Mutating a nanobody against an enterococcal DUF2316 protein

A tryptophan set in a loop, with a phenylalanine right beside it, is the most distinctive residue of this site on the DUF2316 domain-containing protein from an unclassified Enterococcus. The site is mostly loop, includes a few helical residues, and takes in the N-terminus of the chain.

Target sequence: MSLTPQEMQATRTSFQENITLLNQSFEEIAQALNTSAAYVQAVANLDAVHIEDPWILKNYLEGQLQHSGKKPIPFTALKGDFHQYWFLDSQRIESGKLERSN

The binder is a nanobody (VHH) of 117 residues.

Starting sequence: QVQLQESGGGLVQAGGSLRLSCAASGSTISTYFMGWYRQAPGKQRELVAVIYKGRAFYADSVKGRFTISRDNAKNTVYLQMDSLRPEDTAVYYCNADLGLYLYDDYWGQGTQVTVSS

Co-folded model of the target and the binder:
Amino acid sequence: MSLTPQEMQATRTSFQENITLLNQSFEEIAQALNTSAAYVQAVANLDAVHIEDPWILKNYLEGQLQHSGKKPIPFTALKGDFHQYWFLDSQRIESGKLERSN
Amino acid sequence: QVQLQESGGGLVQAGGSLRLSCAASGSTISTYFMGWYRQAPGKQRELVAVIYKGRAFYADSVKGRFTISRDNAKNTVYLQMDSLRPEDTAVYYCNADLGLYLYDDYWGQGTQVTVSS
Repeated sequence: MSLTPQEMQATRTSFQENITLLNQSFEEIAQALNTSAAYVQAVANLDAVHIEDPWILKNYLEGQLQHSGKKPIPFTALKGDFHQYWFLDSQRIESGKLERSN
Repeated sequence: QVQLQESGGGLVQAGGSLRLSCAASGSTISTYFMGWYRQAPGKQRELVAVIYKGRAFYADSVKGRFTISRDNAKNTVYLQMDSLRPEDTAVYYCNADLGLYLYDDYWGQGTQVTVSS
């Protein structure tokens, strides 16, 4: 279930690279995902409250990059169809929105 | 630091039942992936069952016979083992895994389950 420390760091790097490539501020991303800029930053740093939330951010970044005609920088973790993971709430991921708190 | 203490193992006839308990101390386990693993002599440790919030996963070999549950008030995880078979004979270990994004897991010392034919 757990990512290795190397996988975690690679995932943080991939988030940073994709956010930079998209050229949106954390505030802009937060507005799109119905949350705070601080929480977007926490999710990108793998400090999310919900295990689903990095998938929500990944999907957002990839979708926005594709609509902008840019190729997303690939993730080495968070791969495959999230519907296939028994521990993930696929309805939460499909909503495309982050929770503000809990 | 989470500390895990298994209990409930023993000798049982094939077709019988046992209930394993894993009492946790040092931290609340409600947000952990809590699991049971087993290791028979000469074999690798294998996953038996895992529970996370209200969802559970079972190895194919135990599906329908074993049930994992938790009691948050007692900070305890259970494995109900029914229709036991000789091939279920192993040392059973409790595991607490903090989650996908924290590389921090804990193991109990194990409890022996022996199923005689």

All structures and outcomes here come from computation, and none has been measured experimentally. Residues are numbered sequentially along each chain, not by an antibody scheme. Each trial mutates the best design so far, called the reference, and is compared with it.

1. Leu102Asn changes a CDR3 residue whose partners are unknown, because the starting design cannot be placed reliably on the target. The variant is predicted to perform better than the start and becomes the reference. Asn102 hydrogen-bonds through its backbone to target Ser2. Since that bond does not use the side chain, the benefit may be indirect, perhaps through the shape of the loop.

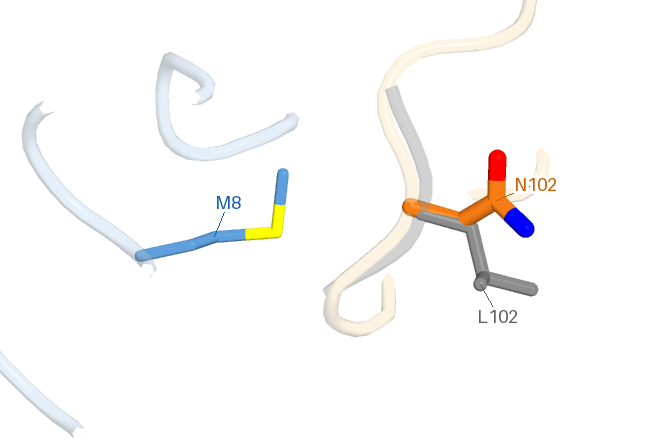
Leu102Asn near target Met8, with the old side chain in gray, the new one in orange and the target in blue. Here and below, any dashes link polar atoms that lie close in one sampled model; the text goes by what most predictions agree on, which may be fewer bonds.

2. Gly99Ile+Leu100Phe enlarges neighboring CDR3 residues, where Gly99 grazes target Ser2 and Leu100 rests against target Ile51. The binder's predicted grip loosens, and the reference stands. No dependable binding arrangement emerges. The added bulk may crowd the interface, or the loop may need glycine's flexibility, but the two effects cannot be separated.

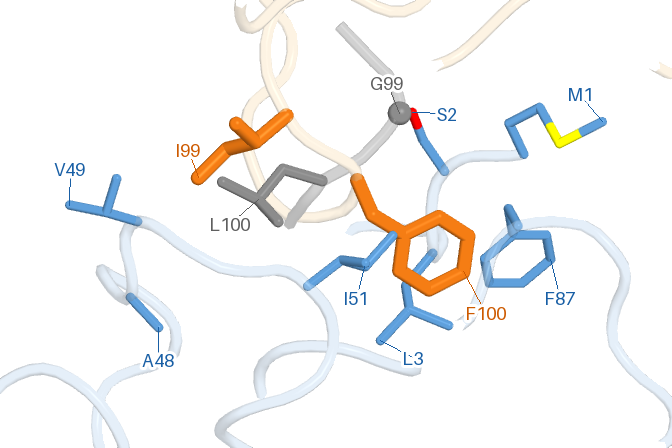
Gly99Ile+Leu100Phe with target Met1, Ser2, Leu3, Ile51 and Phe87.

3. Ile51Val shortens the binder's own Ile51, a CDR2 residue in marginal contact with target Trp86. The modelled interaction persists essentially unaltered, and the mutation is not kept. Valine brushes Trp86 just as lightly, so the missing carbon probably contributes little.

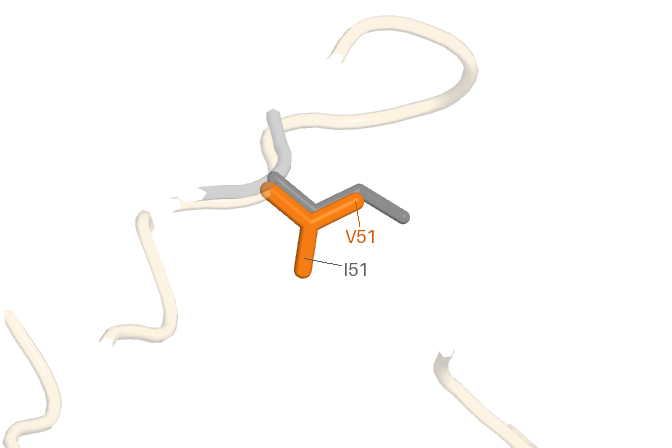
Binder Ile51Val, with no target residue close enough to draw.

4. Tyr103Pro removes a CDR3 ring that lies against target Thr4 and Pro5. This variant is predicted to outperform the reference and replaces it. Pro103 only skims target Ser2, so direct contacts do not explain the gain. Proline restricts the backbone and may hold the preceding residues in a useful shape.

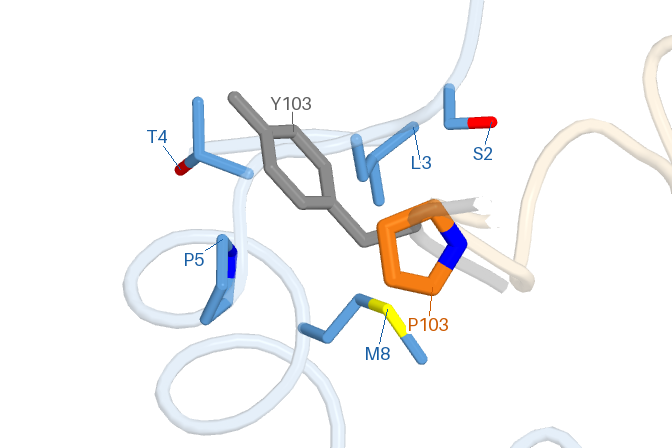
Tyr103Pro beside target Ser2, Leu3, Thr4, Pro5 and Met8.

5. Phe57His+Leu100Pro alters both CDR2 and CDR3. Phe57 sits against target Trp86, while Leu100 contacts target Leu3 and Phe87 and shares a main-chain hydrogen bond with Leu3. The predicted grip tightens, and both mutations are carried forward. His57 stays on Trp86, and Pro100 keeps the hydrogen bond while leaning on target Ile51, although binder Arg55 leaves Phe87. Proline has no amide hydrogen, but its carbonyl can still accept such a bond. Either new ring could be the better fit, since they arrive together.

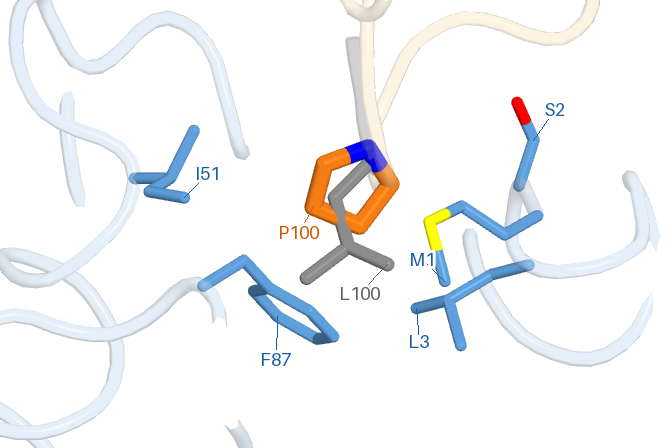
Leu100Pro among target Met1, Ser2, Leu3, Ile51 and Phe87.

6. Ala56Thr+His57Ser+Pro100Leu revisits the same loops. Ala56 grazes target Trp86, His57 lies against it, and Pro100 engages target Leu3 and Ile51. The computed interaction weakens greatly, and the set is dropped. Thr56 and Ser57 keep similar contacts with Trp86, and binder Arg55 regains target Phe87. Leu100 retains the bond to Leu3 but not the packing on Ile51. Losing the rings at 57 and 100 may be the cost, though no mutation is isolated.

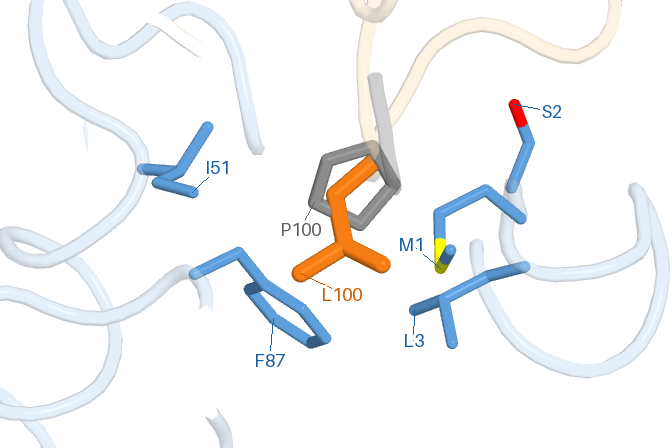
Pro100Leu with target Met1, Ser2, Leu3, Ile51 and Phe87.

7. Tyr52Leu+Tyr101His replaces two binder tyrosines. Tyr52 in CDR2 spans target Ile51 and Trp86. Tyr101 in CDR3 nestles among target Leu3, Leu46, Ile51, Pro54 and Leu78, and hydrogen-bonds to the backbone of that Ile51. The variant is predicted to perform far worse than the reference and is discarded. It has no reliable placement on the target. Both replacements are smaller and probably cover these hydrophobic surfaces poorly, but their shares of the loss are unknown.

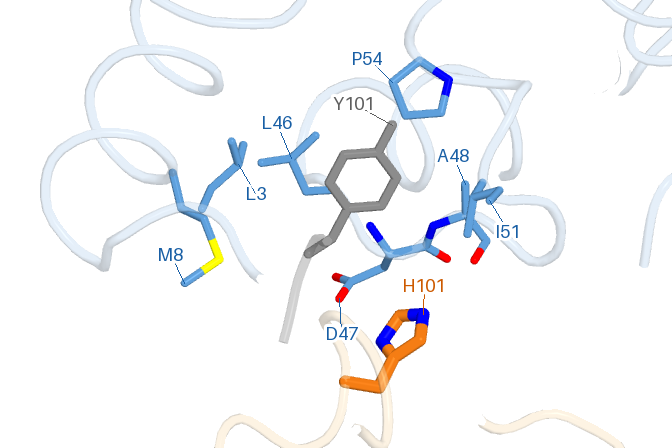
Tyr101His laid onto the earlier design's pose, near target Leu3, Leu46, Ile51 and Pro54.

8. Tyr52Gln changes only the CDR2 tyrosine that lies across target Ile51 and Trp86. The modelled grip loosens, so tyrosine stays. Gln52 makes only glancing contact with target Ile51, Trp86 and Phe87, while binder Arg55 settles onto Phe87. A flexible polar side chain seems a poor substitute for a broad ring on this nonpolar surface.

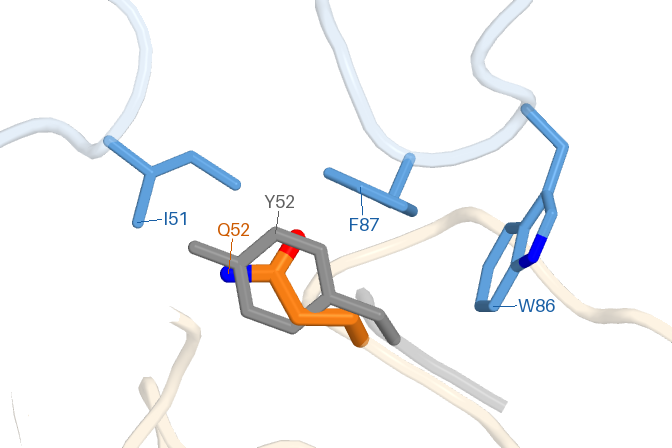
Tyr52Gln facing target Ile51, Trp86 and Phe87.

9. Pro100Arg puts a long, charged side chain where proline touches target Ile51 and bonds to the backbone of target Leu3. The predicted interaction is about as strong as before, and the reference keeps proline. Arg100 preserves both contacts, adds packing on target Leu3 and Phe87, and hydrogen-bonds to the backbone of target Met1. Binder Asp97 also gains a bond to the backbone of target Ser2. However, binder Phe33 loses target Ile51 and binder Tyr101 loses target Leu78, so gains and losses may cancel.

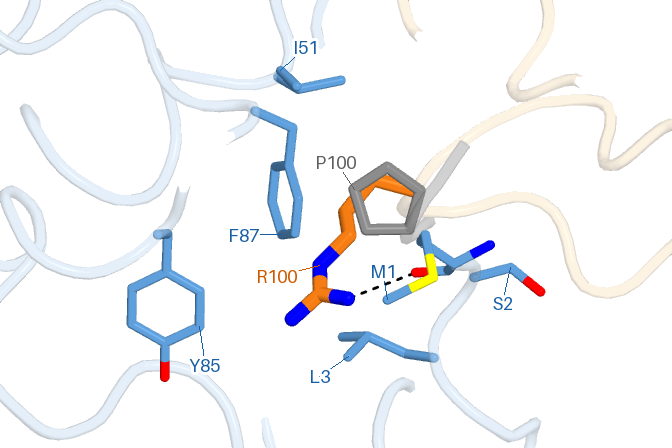
Pro100Arg with target Met1, Leu3, Ile51, Tyr85 and Phe87.

10. Ile29Thr+Ala56Thr+Leu98Gly makes a change in each CDR. Ile29 and Leu98 have no lasting contact with the target, and Ala56 only brushes target Trp86. The variant performs better in the prediction and becomes the reference. The new residues are no more engaged than the old, so their own contacts offer no explanation. Elsewhere, binder Arg55 gains target Phe87, and the backbone hydrogen bond to target Ser2 passes from binder Asn102 to Pro100. The loops may have shifted, though no single mutation can be credited.

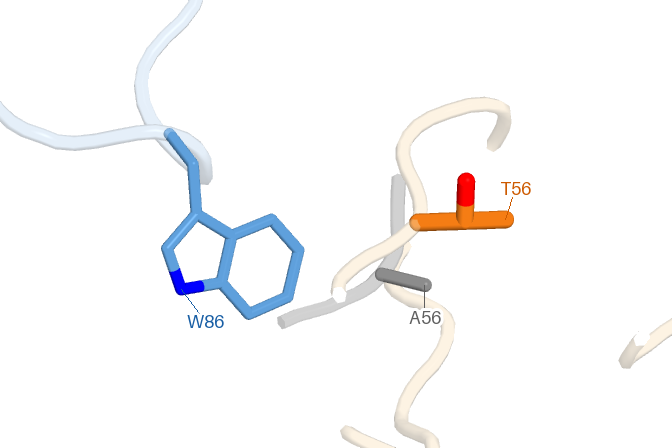
Ala56Thr next to target Trp86.

11. Tyr52Leu+His57Met+Pro100Ile exchanges three rings for open chains. Tyr52 and His57 lie against target Trp86, Tyr52 and Pro100 touch target Ile51, and Pro100 bonds to target Ser2 and Leu3. The predicted grip loosens sharply, and none is kept. Leu52 contacts target Phe87 instead, while Met57 stays on Trp86. Ile100 packs broadly on target Met1, Leu3, Ile51 and Phe87 and keeps the Leu3 bond, but loses the one to Ser2. Binder Tyr32 replaces Phe33 on target Ile51, and binder Asp97 leaves Met1. Wider packing at 100 apparently cannot offset the disturbed aromatic contacts.

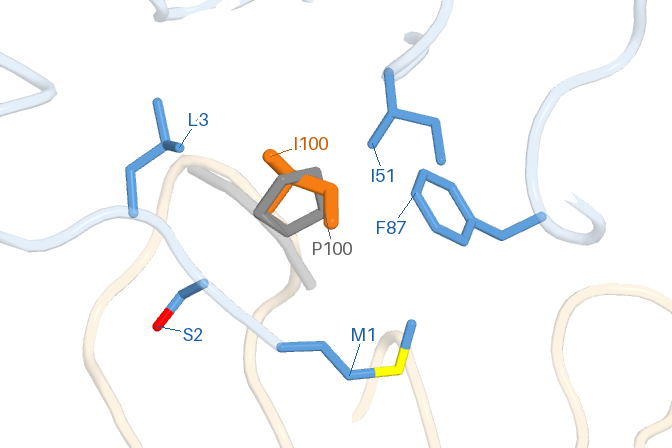
Pro100Ile amid target Met1, Ser2, Leu3, Ile51 and Phe87.

12. Tyr101Arg changes only the CDR3 tyrosine surrounded by target Leu3, Leu46, Ile51, Pro54 and Leu78. The computed interaction weakens greatly, leaving the reference unchanged. The complex can no longer be modelled with confidence. This hydrophobic pocket probably suits a neutral ring with a hydrogen-bonding tip, whereas burying a charge there would be costly.

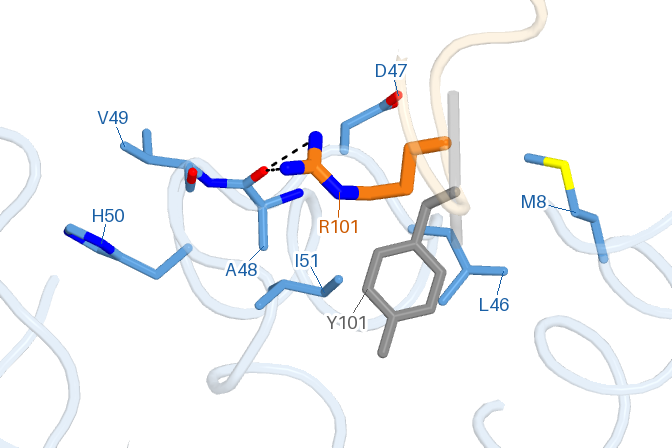
Tyr101Arg near target Met8, Leu46, Asp47, His50 and Ile51.

13. Phe33Tyr adds a hydroxyl to a CDR1 ring that contacts target Met1, Ile51, Trp86 and Phe87. The variant is predicted to fare far worse than the reference and is set aside. Tyr33 keeps the other partners but loses Ile51, and binder Pro100 loses its bond to target Ser2. The hydroxyl may lack room or a polar partner, displacing the ring and its neighbors.

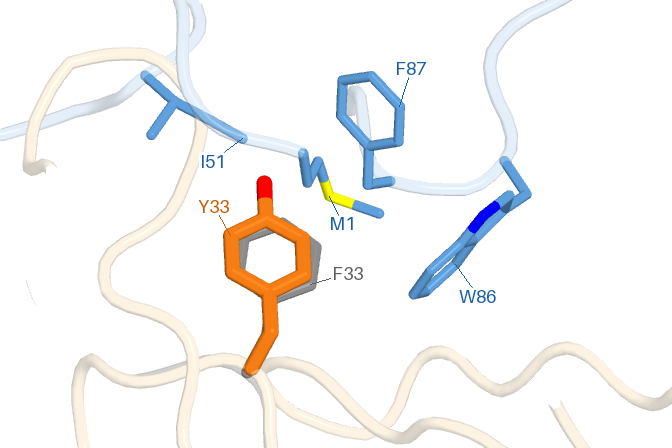
Phe33Tyr among target Met1, Ile51, Trp86 and Phe87.

14. Tyr52Ser+Tyr101Asp puts small polar residues in place of the ring spanning target Ile51 and Trp86 and the ring in the target's leucine-lined pocket. The expected grip becomes far looser, and both tyrosines are retained. With no trustworthy model of the complex, the cause is uncertain. Lost aromatic packing and a carboxylate facing nonpolar residues would both fit the earlier single mutations at these positions.

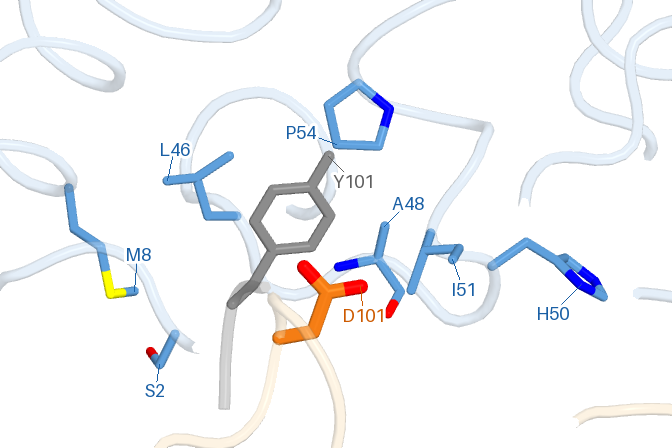
Tyr101Asp superimposed on the earlier design's pose, with target Leu46, His50, Ile51 and Pro54.

15. Thr56Phe places a large ring at a CDR2 position that only skims target Trp86. The modelled interaction remains much the same, and threonine stays. Phe56 touches Trp86 just as faintly as alanine and threonine do, suggesting that this position lies at the rim, where extra bulk finds little to pack against.

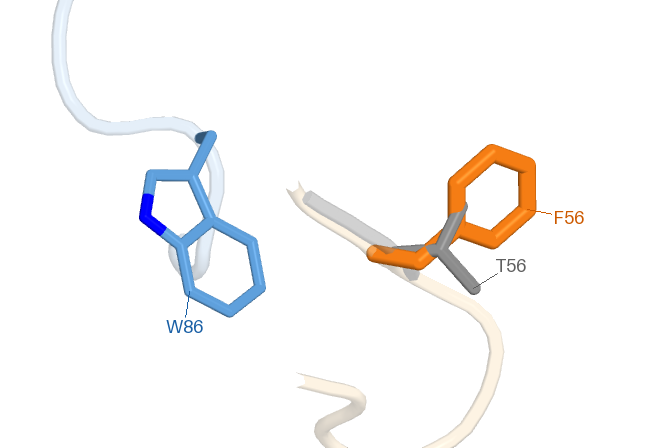
Thr56Phe alongside target Trp86.

16. Lys53Leu+Arg55Met+Tyr101Lys removes two positive charges from CDR2 and adds one to CDR3. Lys53 grazes target His50, Arg55 lies along target Trp86, Phe87 and Asp89, and Tyr101 occupies the hydrophobic pocket. The variant is predicted to perform far worse and is not adopted. It finds no convincing position on the target. Lysine at 101 is a plausible cause, given the result with arginine, but the CDR2 mutations may contribute.

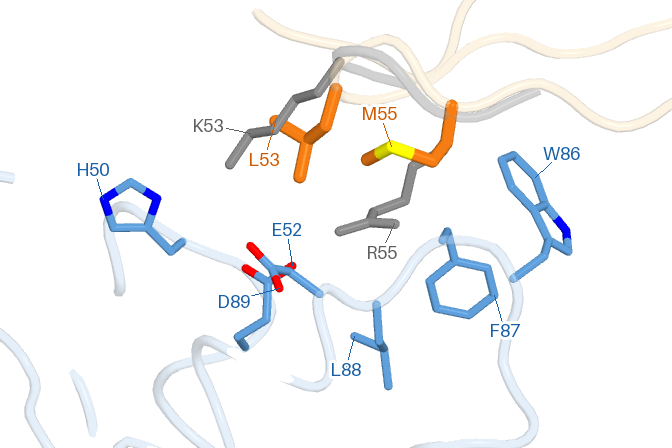
Lys53Leu+Arg55Met laid onto the earlier design's pose, near target His50, Trp86, Phe87 and Asp89.

The best design overall is the one from trial 10, which carries Ile29Thr+Ala56Thr+Phe57His+Leu98Gly+Leu100Pro+Leu102Asn+Tyr103Pro. It is predicted to bind far better than the start, and its interface is modelled with confidence.

Final sequence: QVQLQESGGGLVQAGGSLRLSCAASGSTTSTYFMGWYRQAPGKQRELVAVIYKGRTHYADSVKGRFTISRDNAKNTVYLQMDSLRPEDTAVYYCNADGGPYNPDDYWGQGTQVTVSS

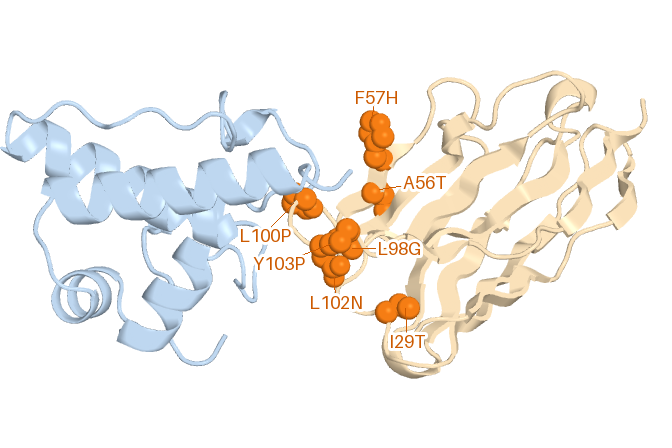
The whole final complex, with the target in pale blue, the binder in pale orange and side chains that differ from the start as orange spheres.

Against this target, the predictions favor aromatic rings on two adjoining hydrophobic surfaces. Binder Tyr101 fills the pocket formed by target Leu3, Leu46, Ile51, Pro54 and Leu78 and bonds to the Ile51 backbone. Binder Phe33 and Tyr52 cover the patch around target Ile51, Trp86 and Phe87, with binder Val50, Arg55 and His57 also closing around Trp86.

Along the target's N-terminus, the predictions favor main-chain hydrogen bonds from binder position 100 to target Ser2 and Leu3, with binder Asp97 resting on target Met1. Proline serves at 100, and arginine does about as well where it is tested. Asn102 and Pro103 each help, possibly by shaping CDR3, while binder positions 51 and 56 tolerate the single mutations tried.

The changes to avoid, on these predictions, are a charge at binder position 101, a hydroxyl on the ring at 33, loss of the ring at 52, and added bulk at 99 and 100 together. Extra contacts elsewhere are no guarantee of better predicted binding, particularly when they come at the expense of the aromatic packing.